# Fitting a minibinder to the helices and tail of an acetyltransferase

A tryptophan marked one edge of the binding site, just where a short loop turned into a helix. It belonged to the target, an N-acetyltransferase domain-containing protein from Enterobacteriaceae, which was paired here with a minibinder of 69 residues.

Target sequence: MDDLTIEILTDDADYDLQRFDCGEEALNLFLTTHLVRQHRNKILRAYILCRNTPERQVLGYYTLCGSCFERAALPSKSKQKKIPYKNIPSVTLGRLAIDRSLQGQGWGATLVAHAMNVVWSASLAVGIHGLFVEALNEKAHTFYKSLGFIPLVGENENALFFPTKSIELLFTQSD

Starting binder: IRASRPVPRELVEFLRQMGQRAQRWLRRGREKKARELIALLRALGKVAGFSVDEASDDELVRFFARLGQ

A model of the two together, with the target as the first chain:
Amino acid sequence: MDDLTIEILTDDADYDLQRFDCGEEALNLFLTTHLVRQHRNKILRAYILCRNTPERQVLGYYTLCGSCFERAALPSKSKQKKIPYKNIPSVTLGRLAIDRSLQGQGWGATLVAHAMNVVWSASLAVGIHGLFVEALNEKAHTFYKSLGFIPLVGENENALFFPTKSIELLFTQSD
Amino acid sequence: IRASRPVPRELVEFLRQMGQRAQRWLRRGREKKARELIALLRALGKVAGFSVDEASDDELVRFFARLGQ
């Protein structure tokens, strides 16, 4: 796996989407039927892990979009008190998928780190309190929690959050 | 500290940079920031496949700051 790249989806590129299999049919289908159009329409921004070859075989992807979530979903009252708004400005990690051939090799964590860097850059220009994700299943929930995402409370028990203050620790050069 | 499997070069570089930053913060007396970064480094290192559970914070920082040398 020594010739892989992570890039924002390039509108002119011919990506090989058809062989992708992450083991979750909804995520496979999203890649082949919706992702490119939604990226072009600015509904989300798609980022592609692919082989650095003329075929550009897709082996992973994630999406980001602007969003918000309710302050009441934060798990502690002290964290809620720090936010003067009912709805917290955020970025949603909408989907993240890794081809079966690369699973268990750290590429999921690599894509999350890449997404955090994108969010950090965006947060320099607009207010973003953190990265929001909804885990599809318990395996995904465990994965995000193990990376330091904070489980949220309330109506969506599958949701987790990674604060921009924590992202800042990862990417700031000063101090 | 050992990796149980190959780790992507991009993640190796990221972990090394985190370790180097934590080391610099510790040297400059910024211990609270350093410990917060070290906690994130430990979590990410574990997911990447490194045997980090028994390492002290100092051992972890030294190991990752030199990663890939």

From that tryptophan, W107, the target's site ran across a largely hydrophobic helical surface, including A113, L147 and L170, to a polar tail ending at D175. The binder covered it with an opening loop and two helices. All structures were predicted, and changes in binding were judged by a model's assessment of the interface, with nothing measured at the bench.

At each step, a script made one or more substitutions in the current lead, the best design up to that point.

## The binder's flank and first helix

The first step changed F to Y at position 50, in a binder loop where the phenylalanine had no consistent contact with the target. The variant scored level with the starting design, which remained the current lead. The tyrosine found no partner either, so its added hydroxyl probably had little to act on.

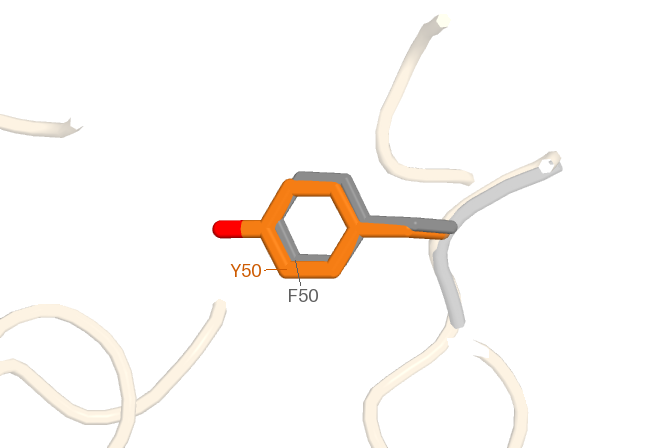
F to Y at position 50, with the old side chain gray and the new one orange; target residues, blue in close-ups, are too distant to appear here. These views use one predicted model apiece and draw its polar contacts as dashes; the discussion ignores those that don't recur across predictions.

Step 2 made three substitutions in the first helix: L to M at position 11, R to K at position 21 and R to A at position 24. The binder's L11 had rested on target G106, R21 had hydrogen-bonded to the backbone of target L170 and T172, and R24 had only grazed target Q173. Predicted affinity rose, and the variant became the current lead.

M11 now lay against the target's A109 and T110. K21 preserved the arginine's hydrogen bonds, added one to the backbone of target L169 and leaned on S174, which the binder's A24 hardly reached. A flexible methionine may have fitted the helical surface better, and lysine's amino group suits the exposed carbonyls at a helix end, but their contributions could not be separated.

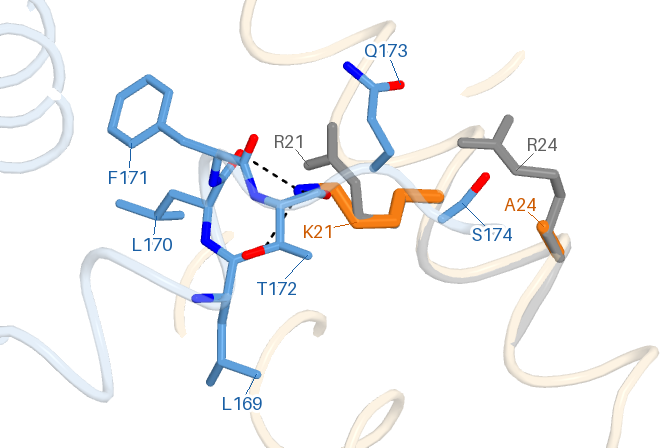
R to K at position 21 and R to A at position 24, beside target residues L169 through S174.

Step 3 reversed one of those changes with A to R at position 24, where the alanine had just brushed target S174. This design scored above the current lead and replaced it. The restored arginine packed against S174 and hydrogen-bonded to it, suggesting that a long polar side chain suited the tail and that step 2 had gained despite its alanine.

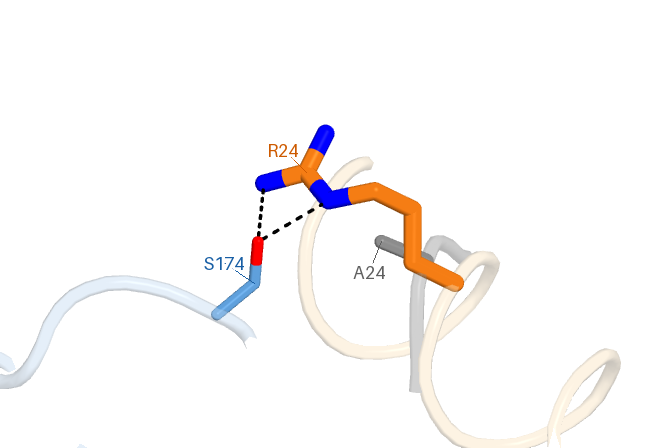
A to R at position 24, with target S174.

## The hydrophobic surface and the neighbouring tail

Step 4 combined R to K at position 28, L to K at position 40 and L to D at position 44. The binder's R28 had bonded to the backbone of target D175. On the second helix, L40 had sat against target F162 and L170, while L44 had skimmed target L147.

Predicted affinity fell steeply, and the variant was dropped. It could not be placed reliably on the target, so there were no new contacts to read. A likely cause was the arrival of two charges at a hydrophobic surface, where shedding their water would be costly, though no single substitution could be blamed.

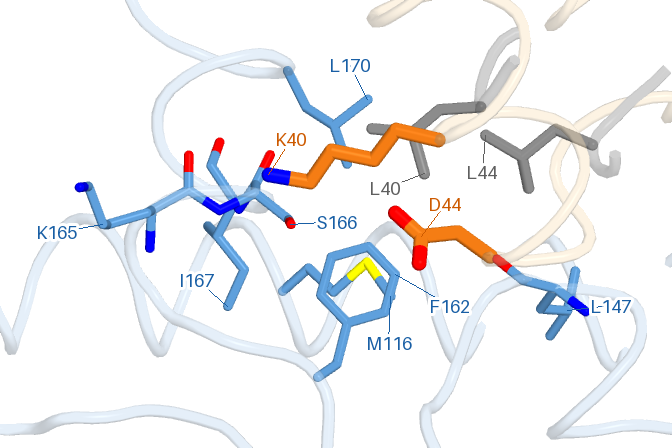
L to K at position 40 and L to D at position 44, laid onto the earlier design's pose near target M116, L147, F162 and L170.

Next came K to R at position 21, W to F at position 25 and K to A at position 33. K21 had bonded to the target backbone at L169, L170 and T172, W25 had rested on target L169, and K33 had made glancing contact with target D175. The result scored far below the current lead and was set aside.

R21 still bonded to the target backbone, now at L170, F171 and T172. F25 stayed on target L169, which A33 just reached. Elsewhere, binder R24 lost its packing on target S174, and binder R30 its salt bridge to D175. A poorer fit along the tail was possible, but these contacts did not clearly explain so large a fall.

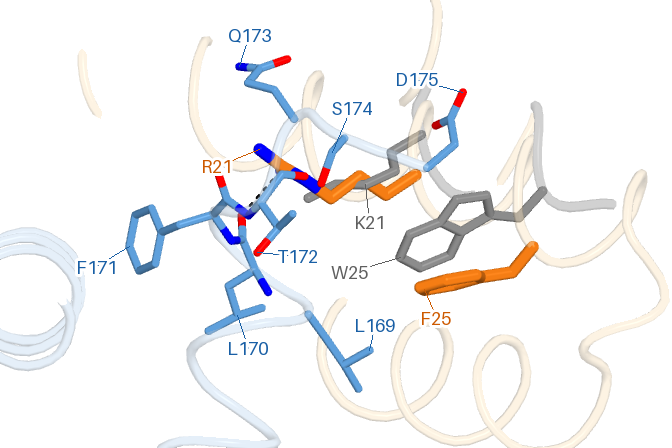
K to R at position 21 and W to F at position 25, alongside target residues L169 through D175.

Step 6 was a single substitution, L to W at position 44, replacing the leucine that had only skimmed target L147. Predicted affinity rose sharply, making this the current lead.

The tryptophan spread across the target's A109, V112, A113, M116 and L147, and hydrogen-bonded to the backbone of L147. Its broad indole ring apparently filled a hydrophobic hollow that leucine had left mostly empty, with the ring NH available as a donor. The gain came even though binder R5 stopped packing on target G104 and binder R30 lost its salt bridge to D175, so that bridge was evidently dispensable here.

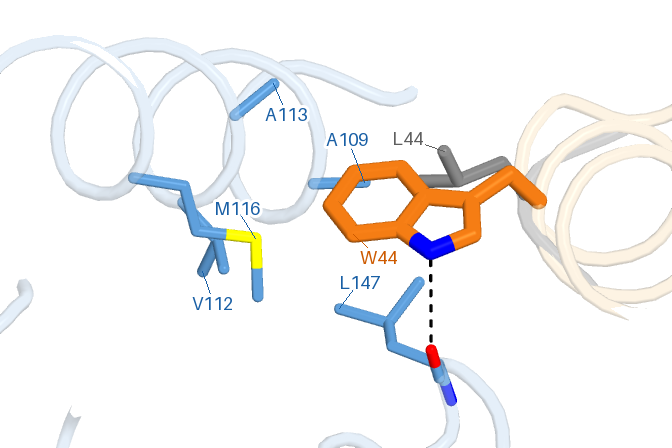
L to W at position 44, among target A109, V112, A113, M116 and L147.

## Where the target's last helix ends

Step 7 brought P to Y at position 6, K to F at position 21 and R to V at position 28. Binder P6 had lightly touched target Q105, K21 had held its backbone hydrogen bonds, and R28 had bonded to the backbone of target S174. Predicted affinity was essentially unchanged, and the current lead stayed.

Y6 made only faint contacts and V28 no lasting ones, while F21 lay along target L170 through Q173. The binder's Q17 picked up a hydrogen bond to the L170 backbone, and its R24 and W25 met target Q173. These additions may have offset the loss of the lysine's bonds and of some packing elsewhere.

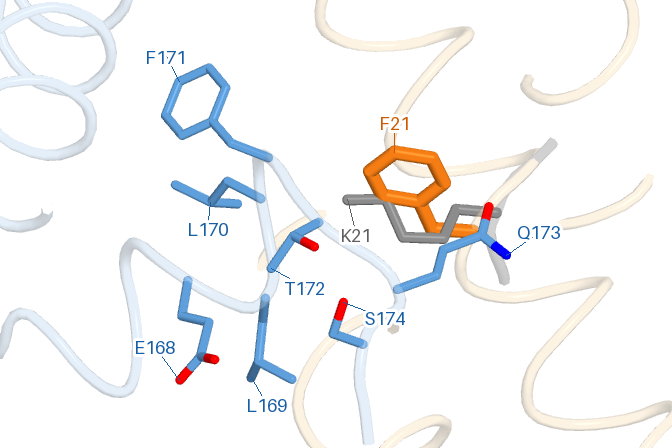
K to F at position 21, with target residues E168 through S174.

Step 8 changed P to L at position 6, K to Y at position 21 and W to I at position 44. The proline had grazed target Q105, the lysine had bonded to the target's helix end, and the tryptophan had occupied the hollow by L147. This variant scored far below the current lead and was discarded, with no dependable binding arrangement to inspect. Since similar changes at positions 6 and 21 had just been tolerated, suspicion fell on the much smaller isoleucine, although its effect was not isolated.

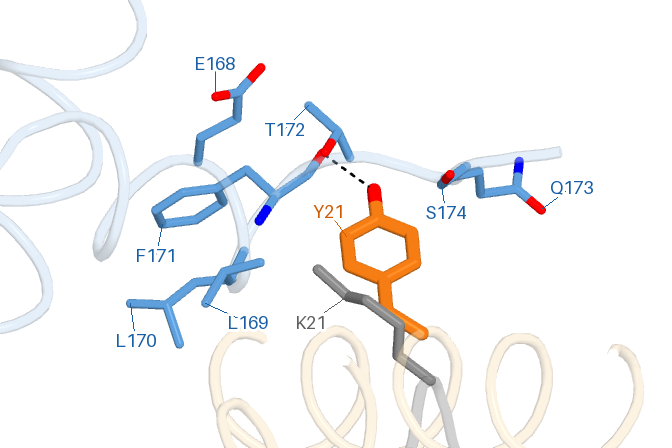
K to Y at position 21, near target residues E168 through S174.

In step 9, K to L at position 21 came alone, replacing the side chain that bonded to the backbone of target L169, L170 and T172. Predicted affinity fell, so the lysine was kept. Leucine still packed on target S174, but its side chain could not donate a hydrogen bond, and it lacked the broader contact phenylalanine had made. It seemed to give up the polar attachment with too little in return.

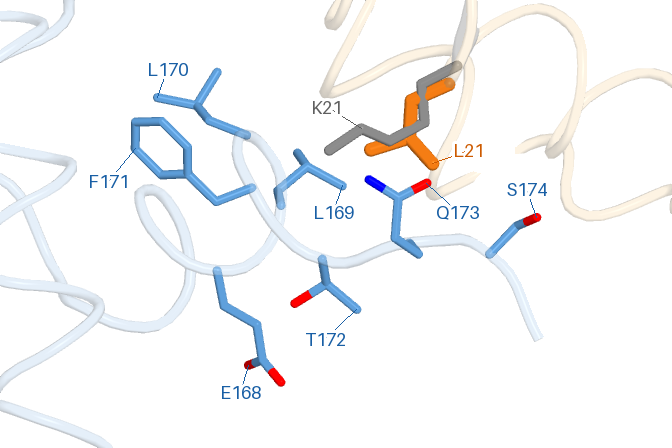
K to L at position 21, with target residues including L169, L170, T172 and S174.

## The binder's opening loop and second helix

Step 10 joined P to H at position 8, K to F at position 33 and V to L at position 47. Binder P8 had nestled against target G106 and W107, K33 had brushed target L169, and V47 had sat on target S146 and L147. A large fall in predicted affinity ruled the combination out.

H8 stayed on W107 and bonded to the backbone of target L4, F33 had no regular partner, and L47 met target F143 and L147. Binder E10 left W107, and K21 lost its bond to target L170. Removing a rigid proline or enlarging the valine might have shifted the binder, but the cause remained unresolved.

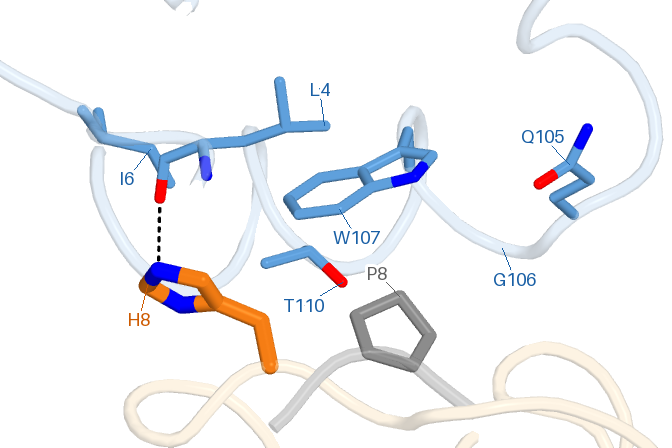
P to H at position 8, near target L4, G106 and W107.

Step 11 changed G to A at position 45, where the glycine had no stable contact with the target. The two designs scored about the same, and the substitution was not carried forward. Alanine generally favors helices, but it also stayed clear of the target. New contacts elsewhere, from binder R28 to target D175 and binder L37 to target L169, brought no evident benefit.

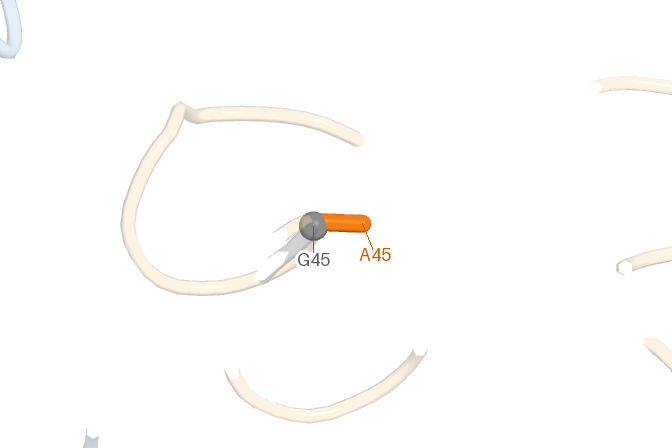
G to A at position 45, with no target residue near enough to be drawn.

Step 12 introduced E to W at position 36, whose glutamate had scarcely reached target L169. The variant scored below the current lead and was not kept. W36 packed against target S166, L169 and L170, but the binder's F14 lost its contact with L170 and K21 lost its hydrogen bond there. The ring may have crowded a surface that was already well served.

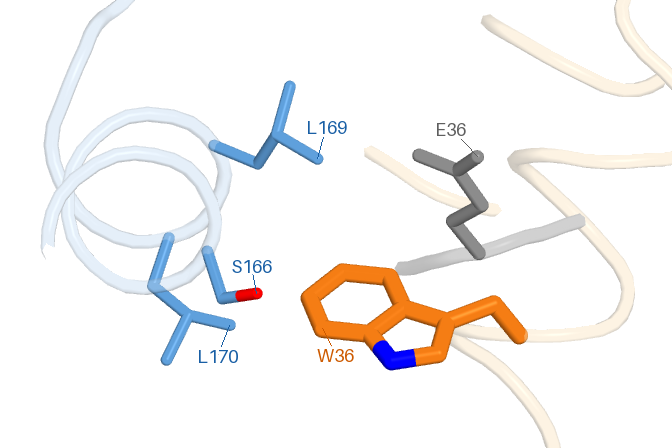
E to W at position 36, beside target S166, L169 and L170.

Step 13 repeated E to W at position 36, adding P to K at position 8 and E to R at position 10. Binder E36 had grazed target L169, while P8 and E10 had both rested on target W107, with P8 also on G106. Predicted affinity fell a long way, leaving the current lead in place.

K8 retained contact with W107 and bonded to the backbone of target Q105, but R10 made only passing contacts. W36 sat as before, and K21 again lost its bond to target L170. The deeper fall than in step 12 suggested an added cost from one or both new positive charges, or from losing the proline's stiffness.

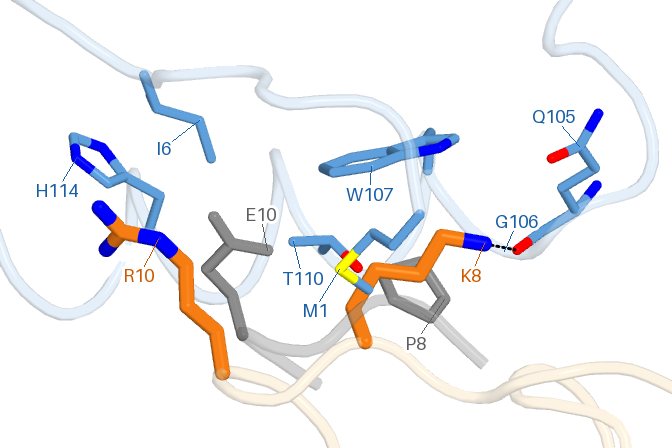
P to K at position 8 and E to R at position 10, near target Q105, W107, T110 and H114.

## The centre of the interface and its rim

Step 14 made the substitutions F to D at position 14, W to K at position 44 and V to I at position 47. Binder F14 had covered target A113, L170 and F171, W44 had filled the adjacent hollow, and V47 had touched target S146 and L147. The design scored far below the current lead and was abandoned. No trustworthy placement emerged. Exchanging two central aromatic rings for charges probably mattered more than the conservative change at position 47.

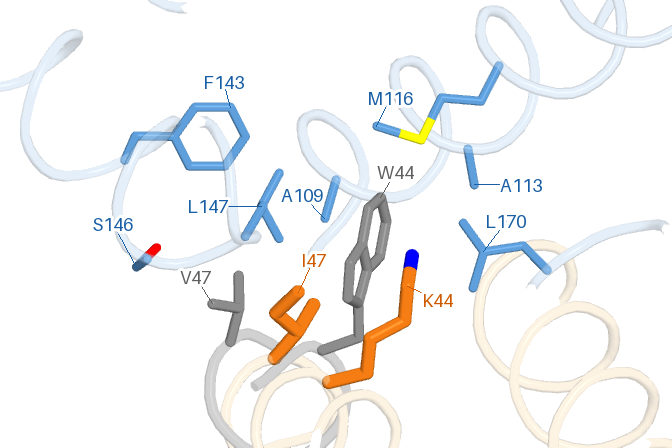
W to K at position 44 and V to I at position 47, laid onto the earlier design's pose near target A113, M116, S146 and L147.

Step 15 changed K to S at position 21, removing the lysine that bonded to the target's helix end and leaned on S174. Predicted affinity held about steady, and the current lead was retained. The small serine still packed on target L170 and hydrogen-bonded to its backbone, which may explain why it was tolerated where leucine was not. At the far edge, contacts were reshuffled, and binder E10 parted from target W107 without apparent cost.

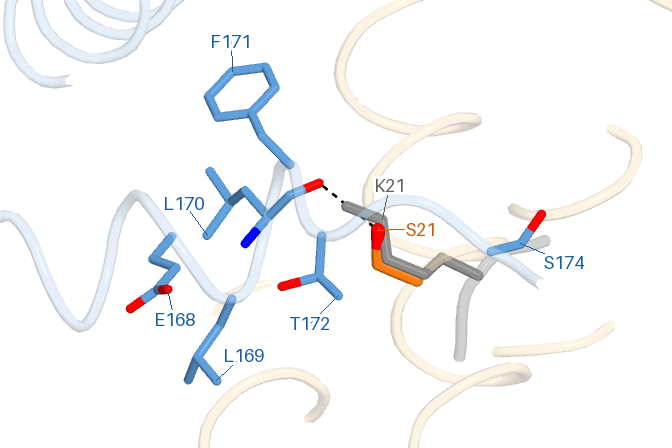
K to S at position 21, with target residues including L169, L170 and T172.

## What the target asked of a binder

The best design overall came from step 6 and scored far above the start. It carried L to M at position 11, R to K at position 21 and L to W at position 44, and its interface was predicted with confidence.

Final binder: IRASRPVPREMVEFLRQMGQKAQRWLRRGREKKARELIALLRAWGKVAGFSVDEASDDELVRFFARLGQ

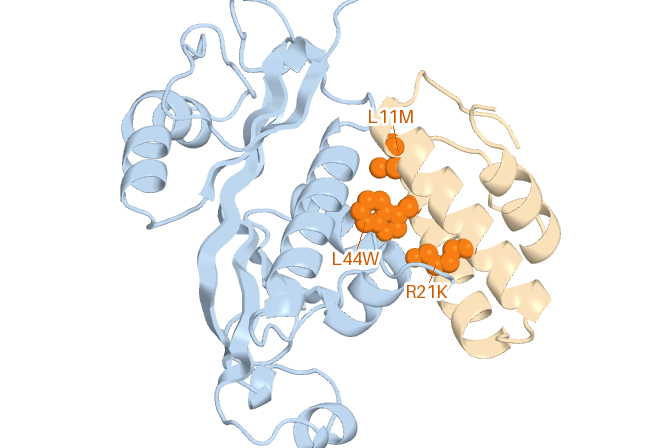
The whole final complex, with the target pale blue, the binder pale orange and the side chains that differ from the start as orange spheres.

Above all, the predictions favored tryptophan at binder position 44, supplying a broad ring and a hydrogen bond in the hollow between target A109 and L147. Around it, the binder's hydrophobic M11, F14, M18, L40 and V47 completed the core, although none was tested alone.

Toward the target's tail, they favored arginine over alanine at binder position 24, and a hydrogen-bond donor such as lysine or serine at position 21. Phenylalanine was tolerated there in one combination, whereas leucine lowered predicted affinity. Beside target W107, keeping the binder's P8 and E10 looked safest, on evidence from combined substitutions only.

The changes to avoid, by these predictions, were charges in the core at positions 14, 40 and 44, a smaller side chain in place of W44, and a bulky ring at position 36. Added bulk appeared to pay where the target had room to fill, and to cost where it displaced contacts the binder already made.